# Fitting a minibinder to a DUF4268 domain-containing protein

The site on this DUF4268 domain-containing protein mixes aromatic rings with charged side chains, many of them arginines. Rings tend to seek cover from water, while charges are costly to bury without a partner, and a 63-residue helical minibinder has to reconcile the two.

Target sequence: MRCSEFMRALPDTVERYLPPERRHLHHRVWTFGCQLYEENPRLHYEIVRTSLRFGDRLELGLHFESRSPRVNQALLAFFQAHLVEIKATLGPGFEAEPWDRGWTKVYETVPLEPYNRDFLERVGRRMAEIIIVLHPMFITACQSL

Starting binder: GRTRREERRAAEALLAELREKILEGTITEEEVEALEHLLDGFPLLRGDYFELQDEGAERARRR

Here is the predicted structure of the unmutated complex.
Amino acid sequence: MRCSEFMRALPDTVERYLPPERRHLHHRVWTFGCQLYEENPRLHYEIVRTSLRFGDRLELGLHFESRSPRVNQALLAFFQAHLVEIKATLGPGFEAEPWDRGWTKVYETVPLEPYNRDFLERVGRRMAEIIIVLHPMFITACQSL
Amino acid sequence: GRTRREERRAAEALLAELREKILEGTITEEEVEALEHLLDGFPLLRGDYFELQDEGAERARRR
């Protein structure tokens, strides 16, 4: 399937692997990515094809893209304080760092594979695992703002 | 090839050109694909595009 078709299929695929209490996320999809969020579309989970010069990869993570750099940094600091636990639970490839113009994120990257049903299911399942682990932490971090 | 600055300007120009079509809901699938390809790598411009899409959807609901 095309990348855009893959990204459009991701919200429903992720939802199938989520527990019922997490099956209320809104989404936004474009040609190269998919965002999932609860209330604020600027604080969202994202699956995105990287256009990096280092080869084709997918990024899967939680992005803090609010208009307040201070909020973004506070959220980052919370997740950085738990990064050892995140790596132990979700894998050593997880990072928590600033990226673009005051935005911050908690993420991993995986090698890009052909856009097919097997890859769609694996990426959808993995993003659901990320949401299950990170979302309780995200709720706690937001209460501390 | 184009520099990153030239690429950003091309994306800005196409977004400006298609602004009214986005707001009116008359943008074609080919135009969407071309725009989203140019916006790849420019998250702030992609955010501007998403805001236009949201405004266009709001206008459609009020018609």

All structures here are computer models, and the effects on binding are predicted from them rather than measured. Each round edits the template, meaning the best binder so far, and is judged against it.

## The contact faces of helices 2 and 3

Round 1. Does Phe50Met reduce predicted binding to the target?

Prediction: Yes, sharply. Phe50, on binder helix 3, rests against target Arg28 and Trp30, and with methionine the binder cannot be placed reliably. A flat, rigid ring probably suits these neighbours better than a flexible chain does.

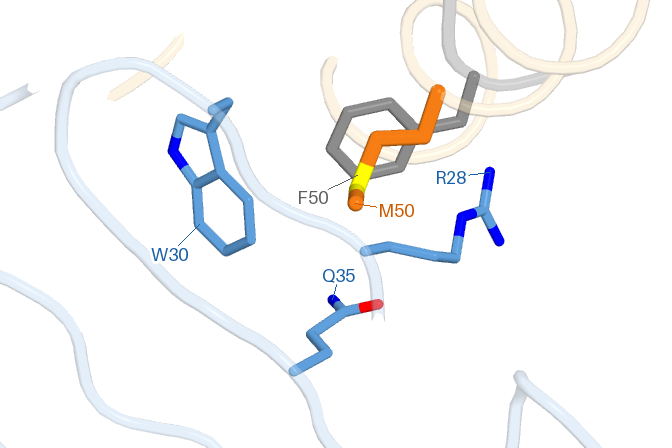
Phe50Met, with the old side chain in gray, the new one in orange, and target Arg28, Trp30 and Gln35 in blue. These views use one predicted model apiece and draw its polar contacts as dashes; the discussion ignores those that don't recur across predictions.

Round 2. In which direction does Glu36Arg shift modelled affinity?

Prediction: Downward; affinity likely drops. Glu36, on binder helix 2, lies against target Trp30 and Thr31 and hydrogen-bonds to the threonine's backbone and side chain. Arginine cannot accept hydrogen bonds as a carboxylate does, which may be why no convincing complex emerges.

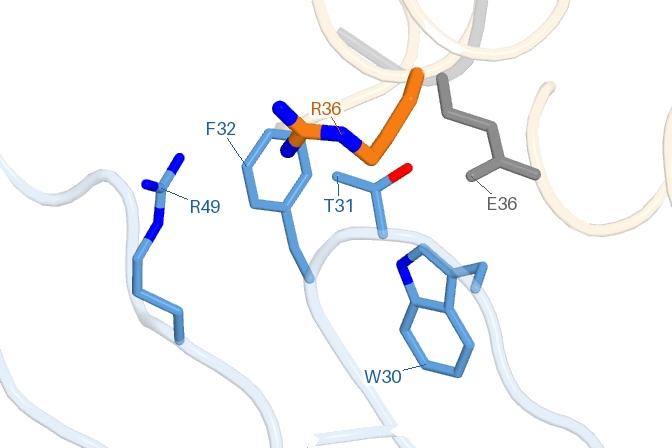
Glu36Arg laid onto the template's pose, near target Trp30, Thr31 and Phe32.

Round 3. What is your verdict on Leu44Asp: a help, a hindrance, or neither?

Prediction: A help. On binder helix 3, leucine touches target Arg101 and Trp103. Aspartate gives up the tryptophan but forms a salt bridge with Arg101, which plausibly outweighs repulsion from nearby target Asp100. Binder Glu7 also gains a salt bridge to target Arg53. This variant becomes the template.

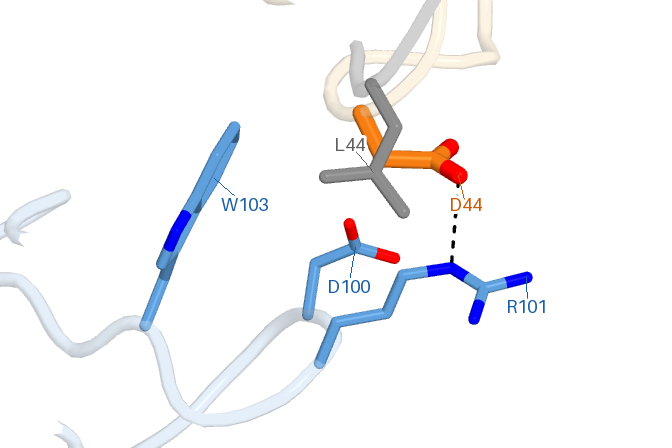
Leu44Asp beside target Asp100, Arg101 and Trp103.

Round 4. Which tag fits Pro43Ser: better, worse or tie?

Prediction: Worse. Pro43, early in binder helix 3, sits against target Trp99 and Trp103, whereas serine reaches only Trp99. The bridge from binder Glu7 to target Arg53 also disappears. Proline's nonpolar ring probably offers the tryptophans a better surface.

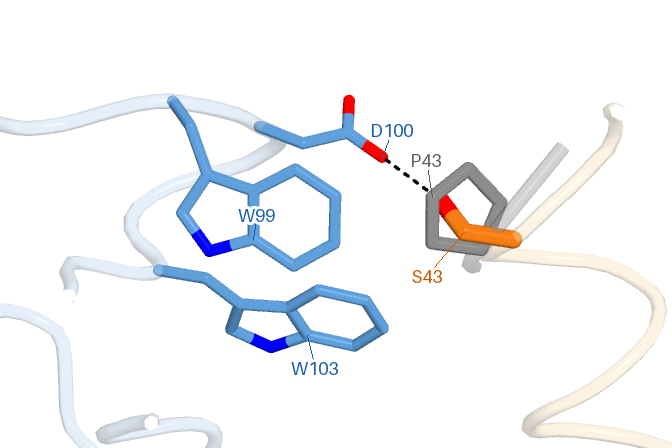
Pro43Ser beside target Trp99, Asp100 and Trp103.

Round 5. Does Glu51Thr reduce computed binding?

Prediction: Yes, it reduces it. Glu51, on binder helix 3, forms salt bridges with target Arg42 and Arg67. Threonine, shorter and uncharged, only grazes Arg42, so lost charge pairing is the likely cost. Binder Glu36 also stops packing against target Thr31.

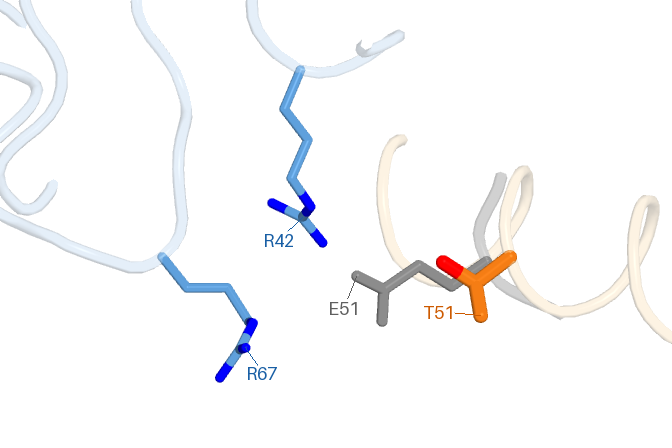
Glu51Thr with target Arg42 and Arg67.

Round 6. Which way do His37Tyr, Pro43Arg and Asp48Val together move predicted affinity?

Prediction: Downward; affinity likely falls. On binder helix 2, Tyr37 touches target Leu52 where histidine touched Phe32. Binder Arg43 keeps both tryptophan contacts and adds salt bridges to target Glu46 and Glu65, plus a hydrogen bond to target His63. Binder position 48 has no lasting partner either way, and Glu36 loses its packing against target Thr31. The added contacts do not explain the decline, and no single edit can be blamed.

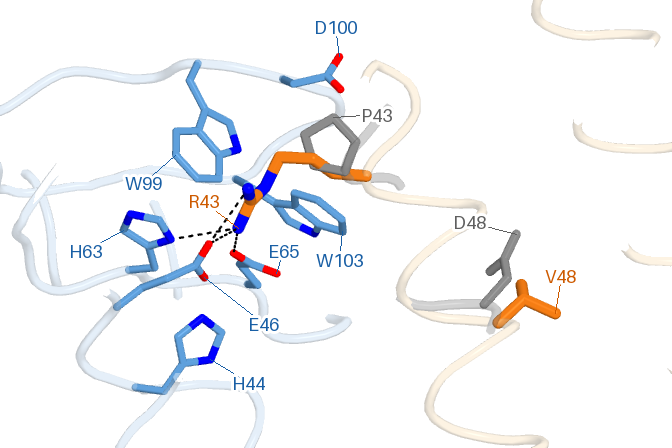
Pro43Arg and Asp48Val, with target Glu46, His63, Glu65, Trp99 and Trp103.

Round 7. Are Thr3Lys, Phe50Thr and Asp54Lys together a help, a hindrance, or neither?

Prediction: A large hindrance, leaving no dependable bound arrangement. Binder Thr3, in a loop, only brushes target Arg53. The helix 3 edits look more consequential: one removes the ring lying against target Arg28 and Trp30, and the other turns a salt-bridge partner of Arg28 into a like charge. Their separate costs are unknown.

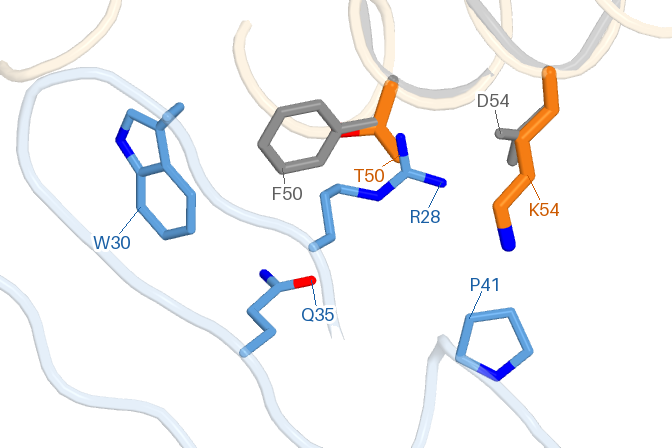
Asp54Lys and Phe50Thr laid onto the template's pose, near target Arg28 and Trp30.

Round 8. How would you tag Asp48Ala: better, worse or tie?

Prediction: Tie. Neither side chain at this helix 3 position holds steadily to the target. Binder Glu36 loses its packing against target Thr31 here too, which suggests that this contact alone matters little. The template keeps Asp48.

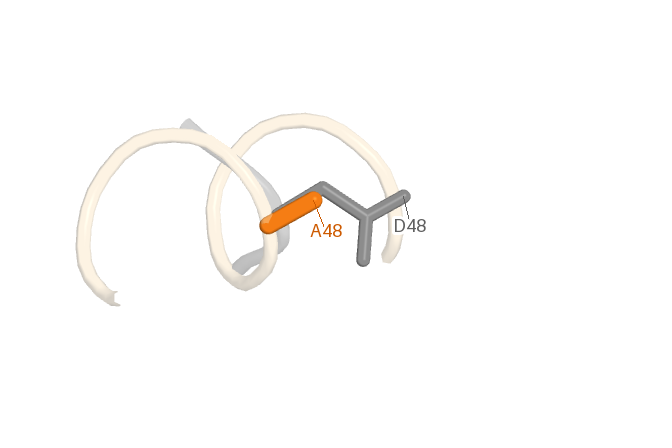
Asp48Ala, with no target residue close enough to draw.

Round 9. Do Glu36Trp, His37Phe and Pro43Met together reduce expected binding?

Prediction: Yes, greatly, and the binder's placement becomes uncertain. The edits replace the carboxylate that hydrogen-bonds to target Thr31, the histidine against target Phe32 and the proline against target Trp99 and Trp103. Round 2 makes the loss of Glu36 a suspect, though any of the three may contribute.

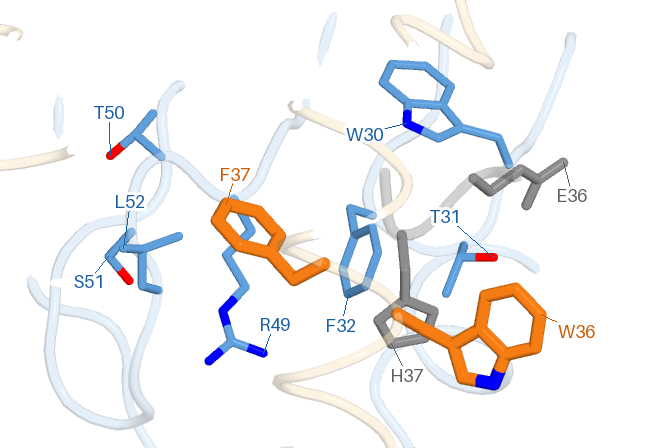
His37Phe and Glu36Trp near target Trp30, Thr31, Phe32 and Leu52.

Round 10. In which direction do Glu51Val, Gln53His and Asp54Ser shift modelled affinity?

Prediction: Steeply downward. In the template, binder Glu51 pairs with target Arg42 and Arg67, while binder Gln53 and Asp54 hold target Arg28 by a hydrogen bond and a salt bridge, respectively. The variant finds no reliable fit, plausibly because this stretch of helix 3 loses the acids that face those arginines.

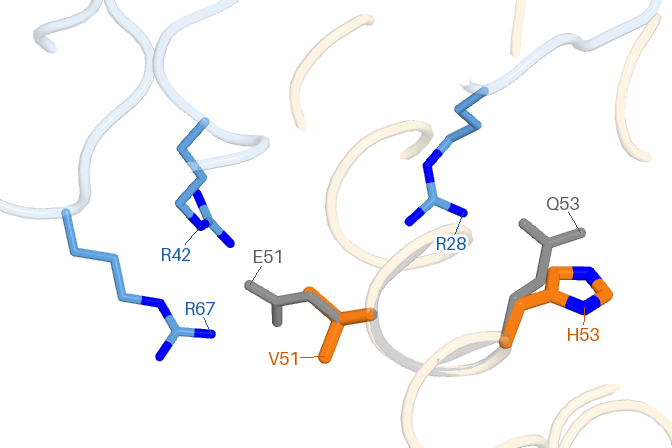
Gln53His and Glu51Val laid onto the template's pose, with target Arg28, Arg42 and Arg67.

## The amino terminus and the early turns of helix 3

Round 11. What is your verdict on Arg2Lys, Asp44Glu and Glu51Gln together: help, hindrance, or neither?

Prediction: A hindrance. Binder Glu44 loses the packing and salt bridge with target Arg101 yet stays near the negative target Asp100. Binder Gln51 merely skims target Arg42 and Arg67, and loop position 2 loses a faint touch on target Arg53. Each swap looks conservative, but together they suggest that reach and charge both matter.

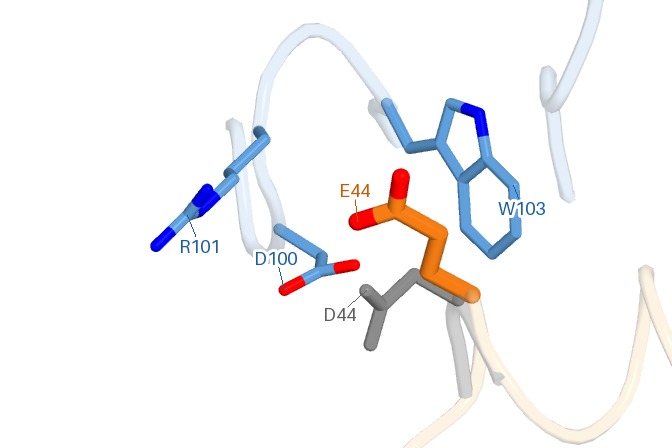
Asp44Glu beside target Asp100, Arg101 and Trp103.

Round 12. Is the Arg46Ala variant better, worse or a tie?

Prediction: Far worse. In this template, Arg46 on binder helix 3 lies along target Trp30 and forms a salt bridge with target Glu46. With alanine, no trustworthy complex is found. Bulk and charge vanish together, so this round cannot tell which is missed.

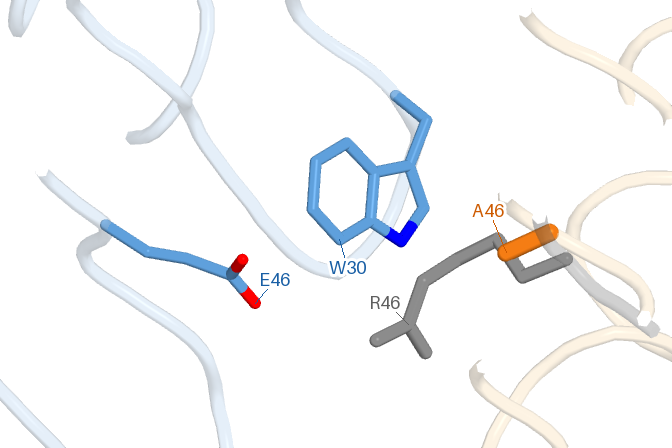
Arg46Ala with target Trp30 and Glu46.

Round 13. Does Arg4Tyr reduce predicted binding?

Prediction: No, binding holds. On binder helix 1, tyrosine keeps the contact with target Arg53 and removes a meeting of like charges, while binder Glu36 loses its packing against target Thr31. Easing the repulsion brings no clear gain, perhaps because water already screens it. The template keeps Arg4.

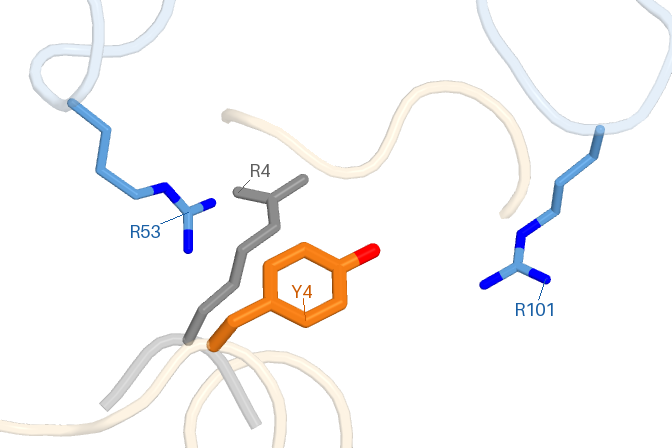
Arg4Tyr with target Arg53 and Arg101.

## Helix 2, the middle of helix 3 and the periphery

Round 14. Which way does His37Glu move computed affinity?

Prediction: Neither way; affinity is likely about the same. Histidine leans on target Phe32, which glutamate scarcely reaches, and the packing of binder Glu36 against target Thr31 again lapses. The histidine contact seems to contribute little, and the template is unchanged.

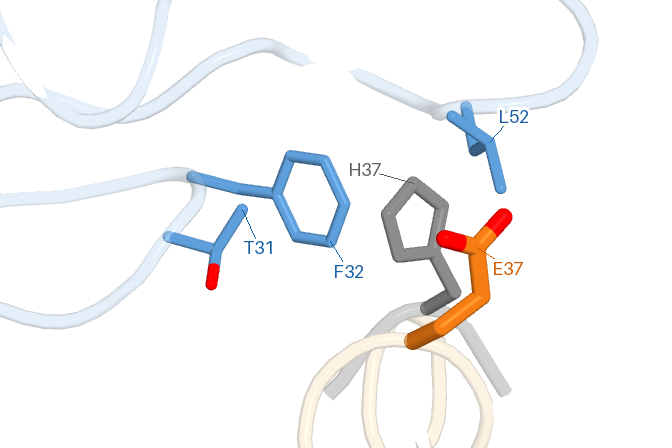
His37Glu near target Thr31, Phe32 and Leu52.

Round 15. Would you call Gly47Trp a help, a hindrance, or neither?

Prediction: A large help. Gly47, on binder helix 3, makes no stable contact. Tryptophan settles against target Pro41, Arg42 and Trp103 and hydrogen-bonds to target Glu65. Its broad ring probably fills unused space while its NH finds an acceptor.

Elsewhere, target Arg53 loses both its bridge to binder Glu7 and its like-charge encounter with binder Arg4, and binder Glu36 stops packing against target Thr31. The new template carries Asp44 and Trp47.

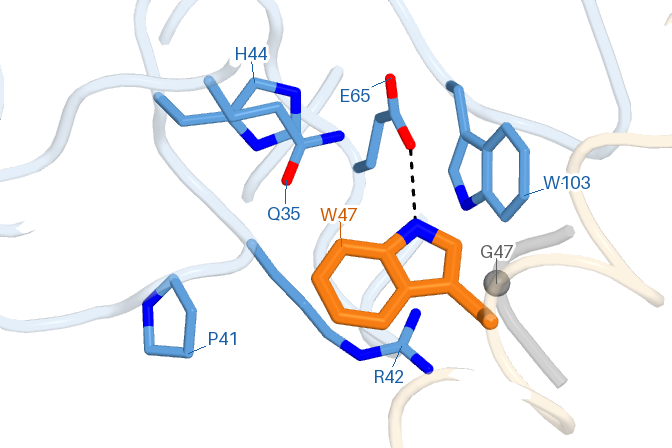
Gly47Trp among target Pro41, Arg42, Glu65 and Trp103.

Round 16. Which tag fits Glu7Arg, Leu38Ala and Arg46Leu together: better, worse or tie?

Prediction: Better. Binder positions 7 (helix 1) and 38 (helix 2) have no persistent target contact before or after. Binder Arg46 lacks its salt bridge in this template, and leucine preserves its packing against target Trp30. Read alongside round 12, this suggests that position 46 needs bulk more than charge. The contacts do not reveal which edit brings the gain, and all three enter the template.

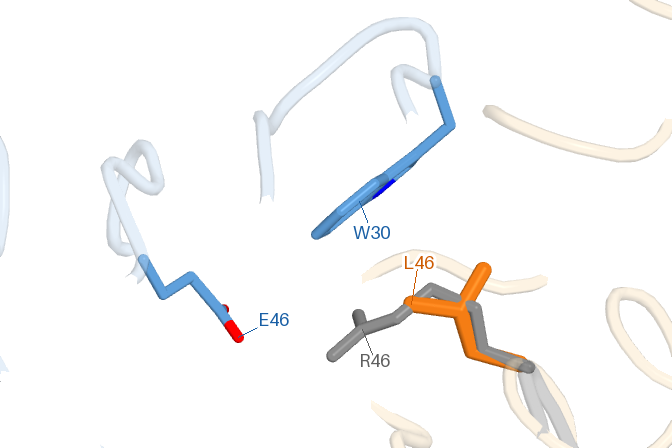
Arg46Leu with target Trp30 and Glu46.

Round 17. Do His37Met, Asp40Gln and Trp47Asp together reduce modelled binding?

Prediction: Yes, by a wide margin, and the binder shifts on the target. Binder Met37 and loop residue Gln40 both keep contact with target Phe32, and Gln40 adds a hydrogen bond to the backbone of target Arg49. Binder Asp47 trades the tryptophan's packing and hydrogen bond for a salt bridge to target Arg42. Given round 15, the missing ring is the likeliest cause, though it is not isolated here.

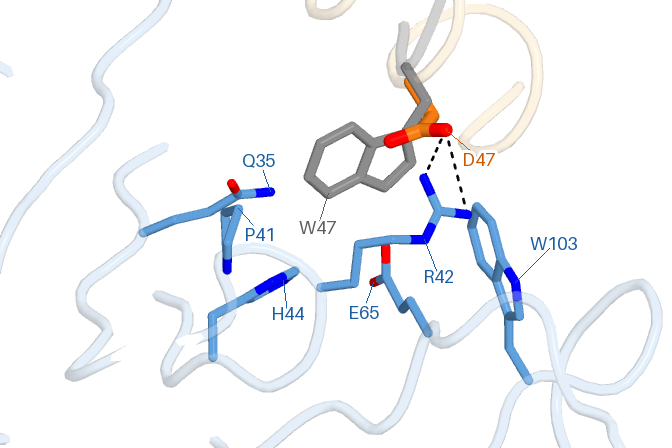
Trp47Asp among target Pro41, Arg42, Glu65 and Trp103.

Round 18. In which direction does Arg2Met shift expected affinity?

Prediction: Neither direction; affinity likely stays level. In this template, the binder's loop position 2 has no steady target partner with either side chain, so its charge appears unimportant. Arg2 stays.

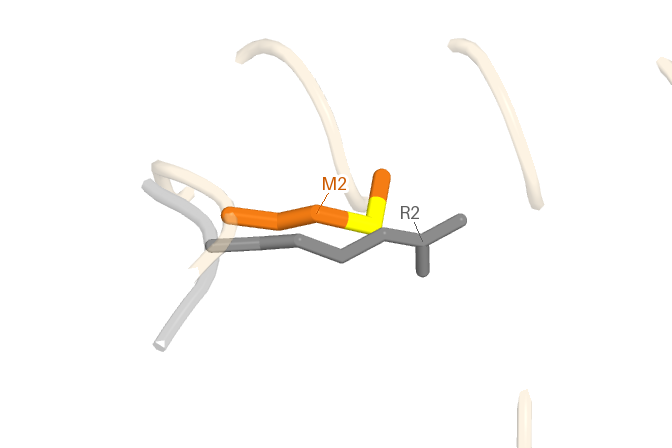
Arg2Met, with no target residue near enough to show.

Round 19. On the present template, is Glu36Arg a help, a hindrance, or neither?

Prediction: A large hindrance. Binder Glu36 still touches target Trp30 and hydrogen-bonds to target Thr31, and arginine again leaves the complex without a credible structure. The gains elsewhere apparently cannot replace this carboxylate.

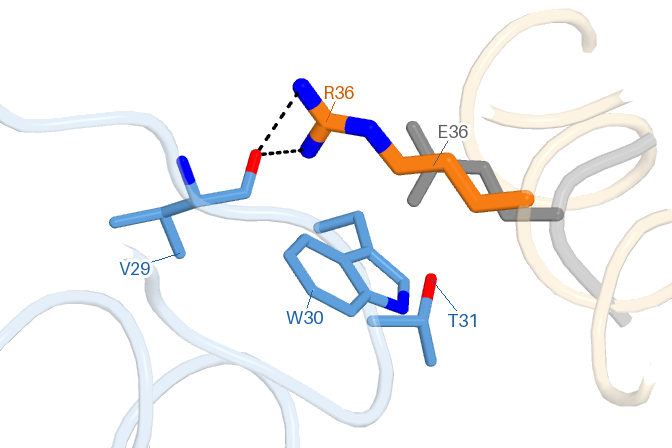
Glu36Arg beside target Val29, Trp30 and Thr31.

## The whole interface

The best design is the template from round 16: GRTRRERRRAAEALLAELREKILEGTITEEEVEALEHALDGFPDLLWDYFELQDEGAERARRR

It carries Glu7Arg, Leu38Ala, Leu44Asp, Arg46Leu and Gly47Trp. Its interface is modelled with confidence, and it is predicted to bind far better than the starting binder.

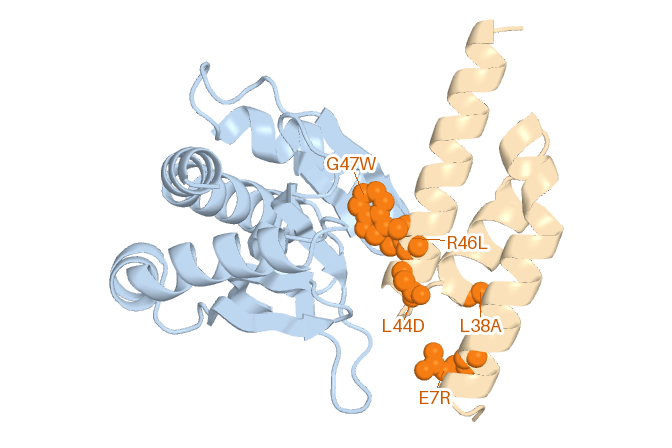
The final complex, with the target in pale blue, the binder in pale orange, and side chains that differ from the start as orange spheres.

The predictions favor a ring-rich, largely nonpolar face on binder helix 3. Tryptophan suits position 47, against target Pro41, Arg42 and Trp103, and phenylalanine suits 50, against target Arg28 and Trp30. Proline at 43 meets target Trp99 and Trp103, and position 46 needs enough bulk to cover target Trp30, as leucine provides.

Around that face, they favor well-placed acids on the binder: Glu36 for target Thr31, Asp44 for target Arg101, and Glu51 for target Arg42 and Arg67. Binder Asp54, paired with target Arg28, probably belongs with them, although it is only ever changed alongside other residues. Binder positions 2, 4, 37 and 48 tolerate the single edits tried.

The predictions argue against reversing the charge at 36, neutralizing it at 51, cutting 46 down to alanine, or giving up the rings at 43, 47 and 50, even where a replacement offers a new salt bridge.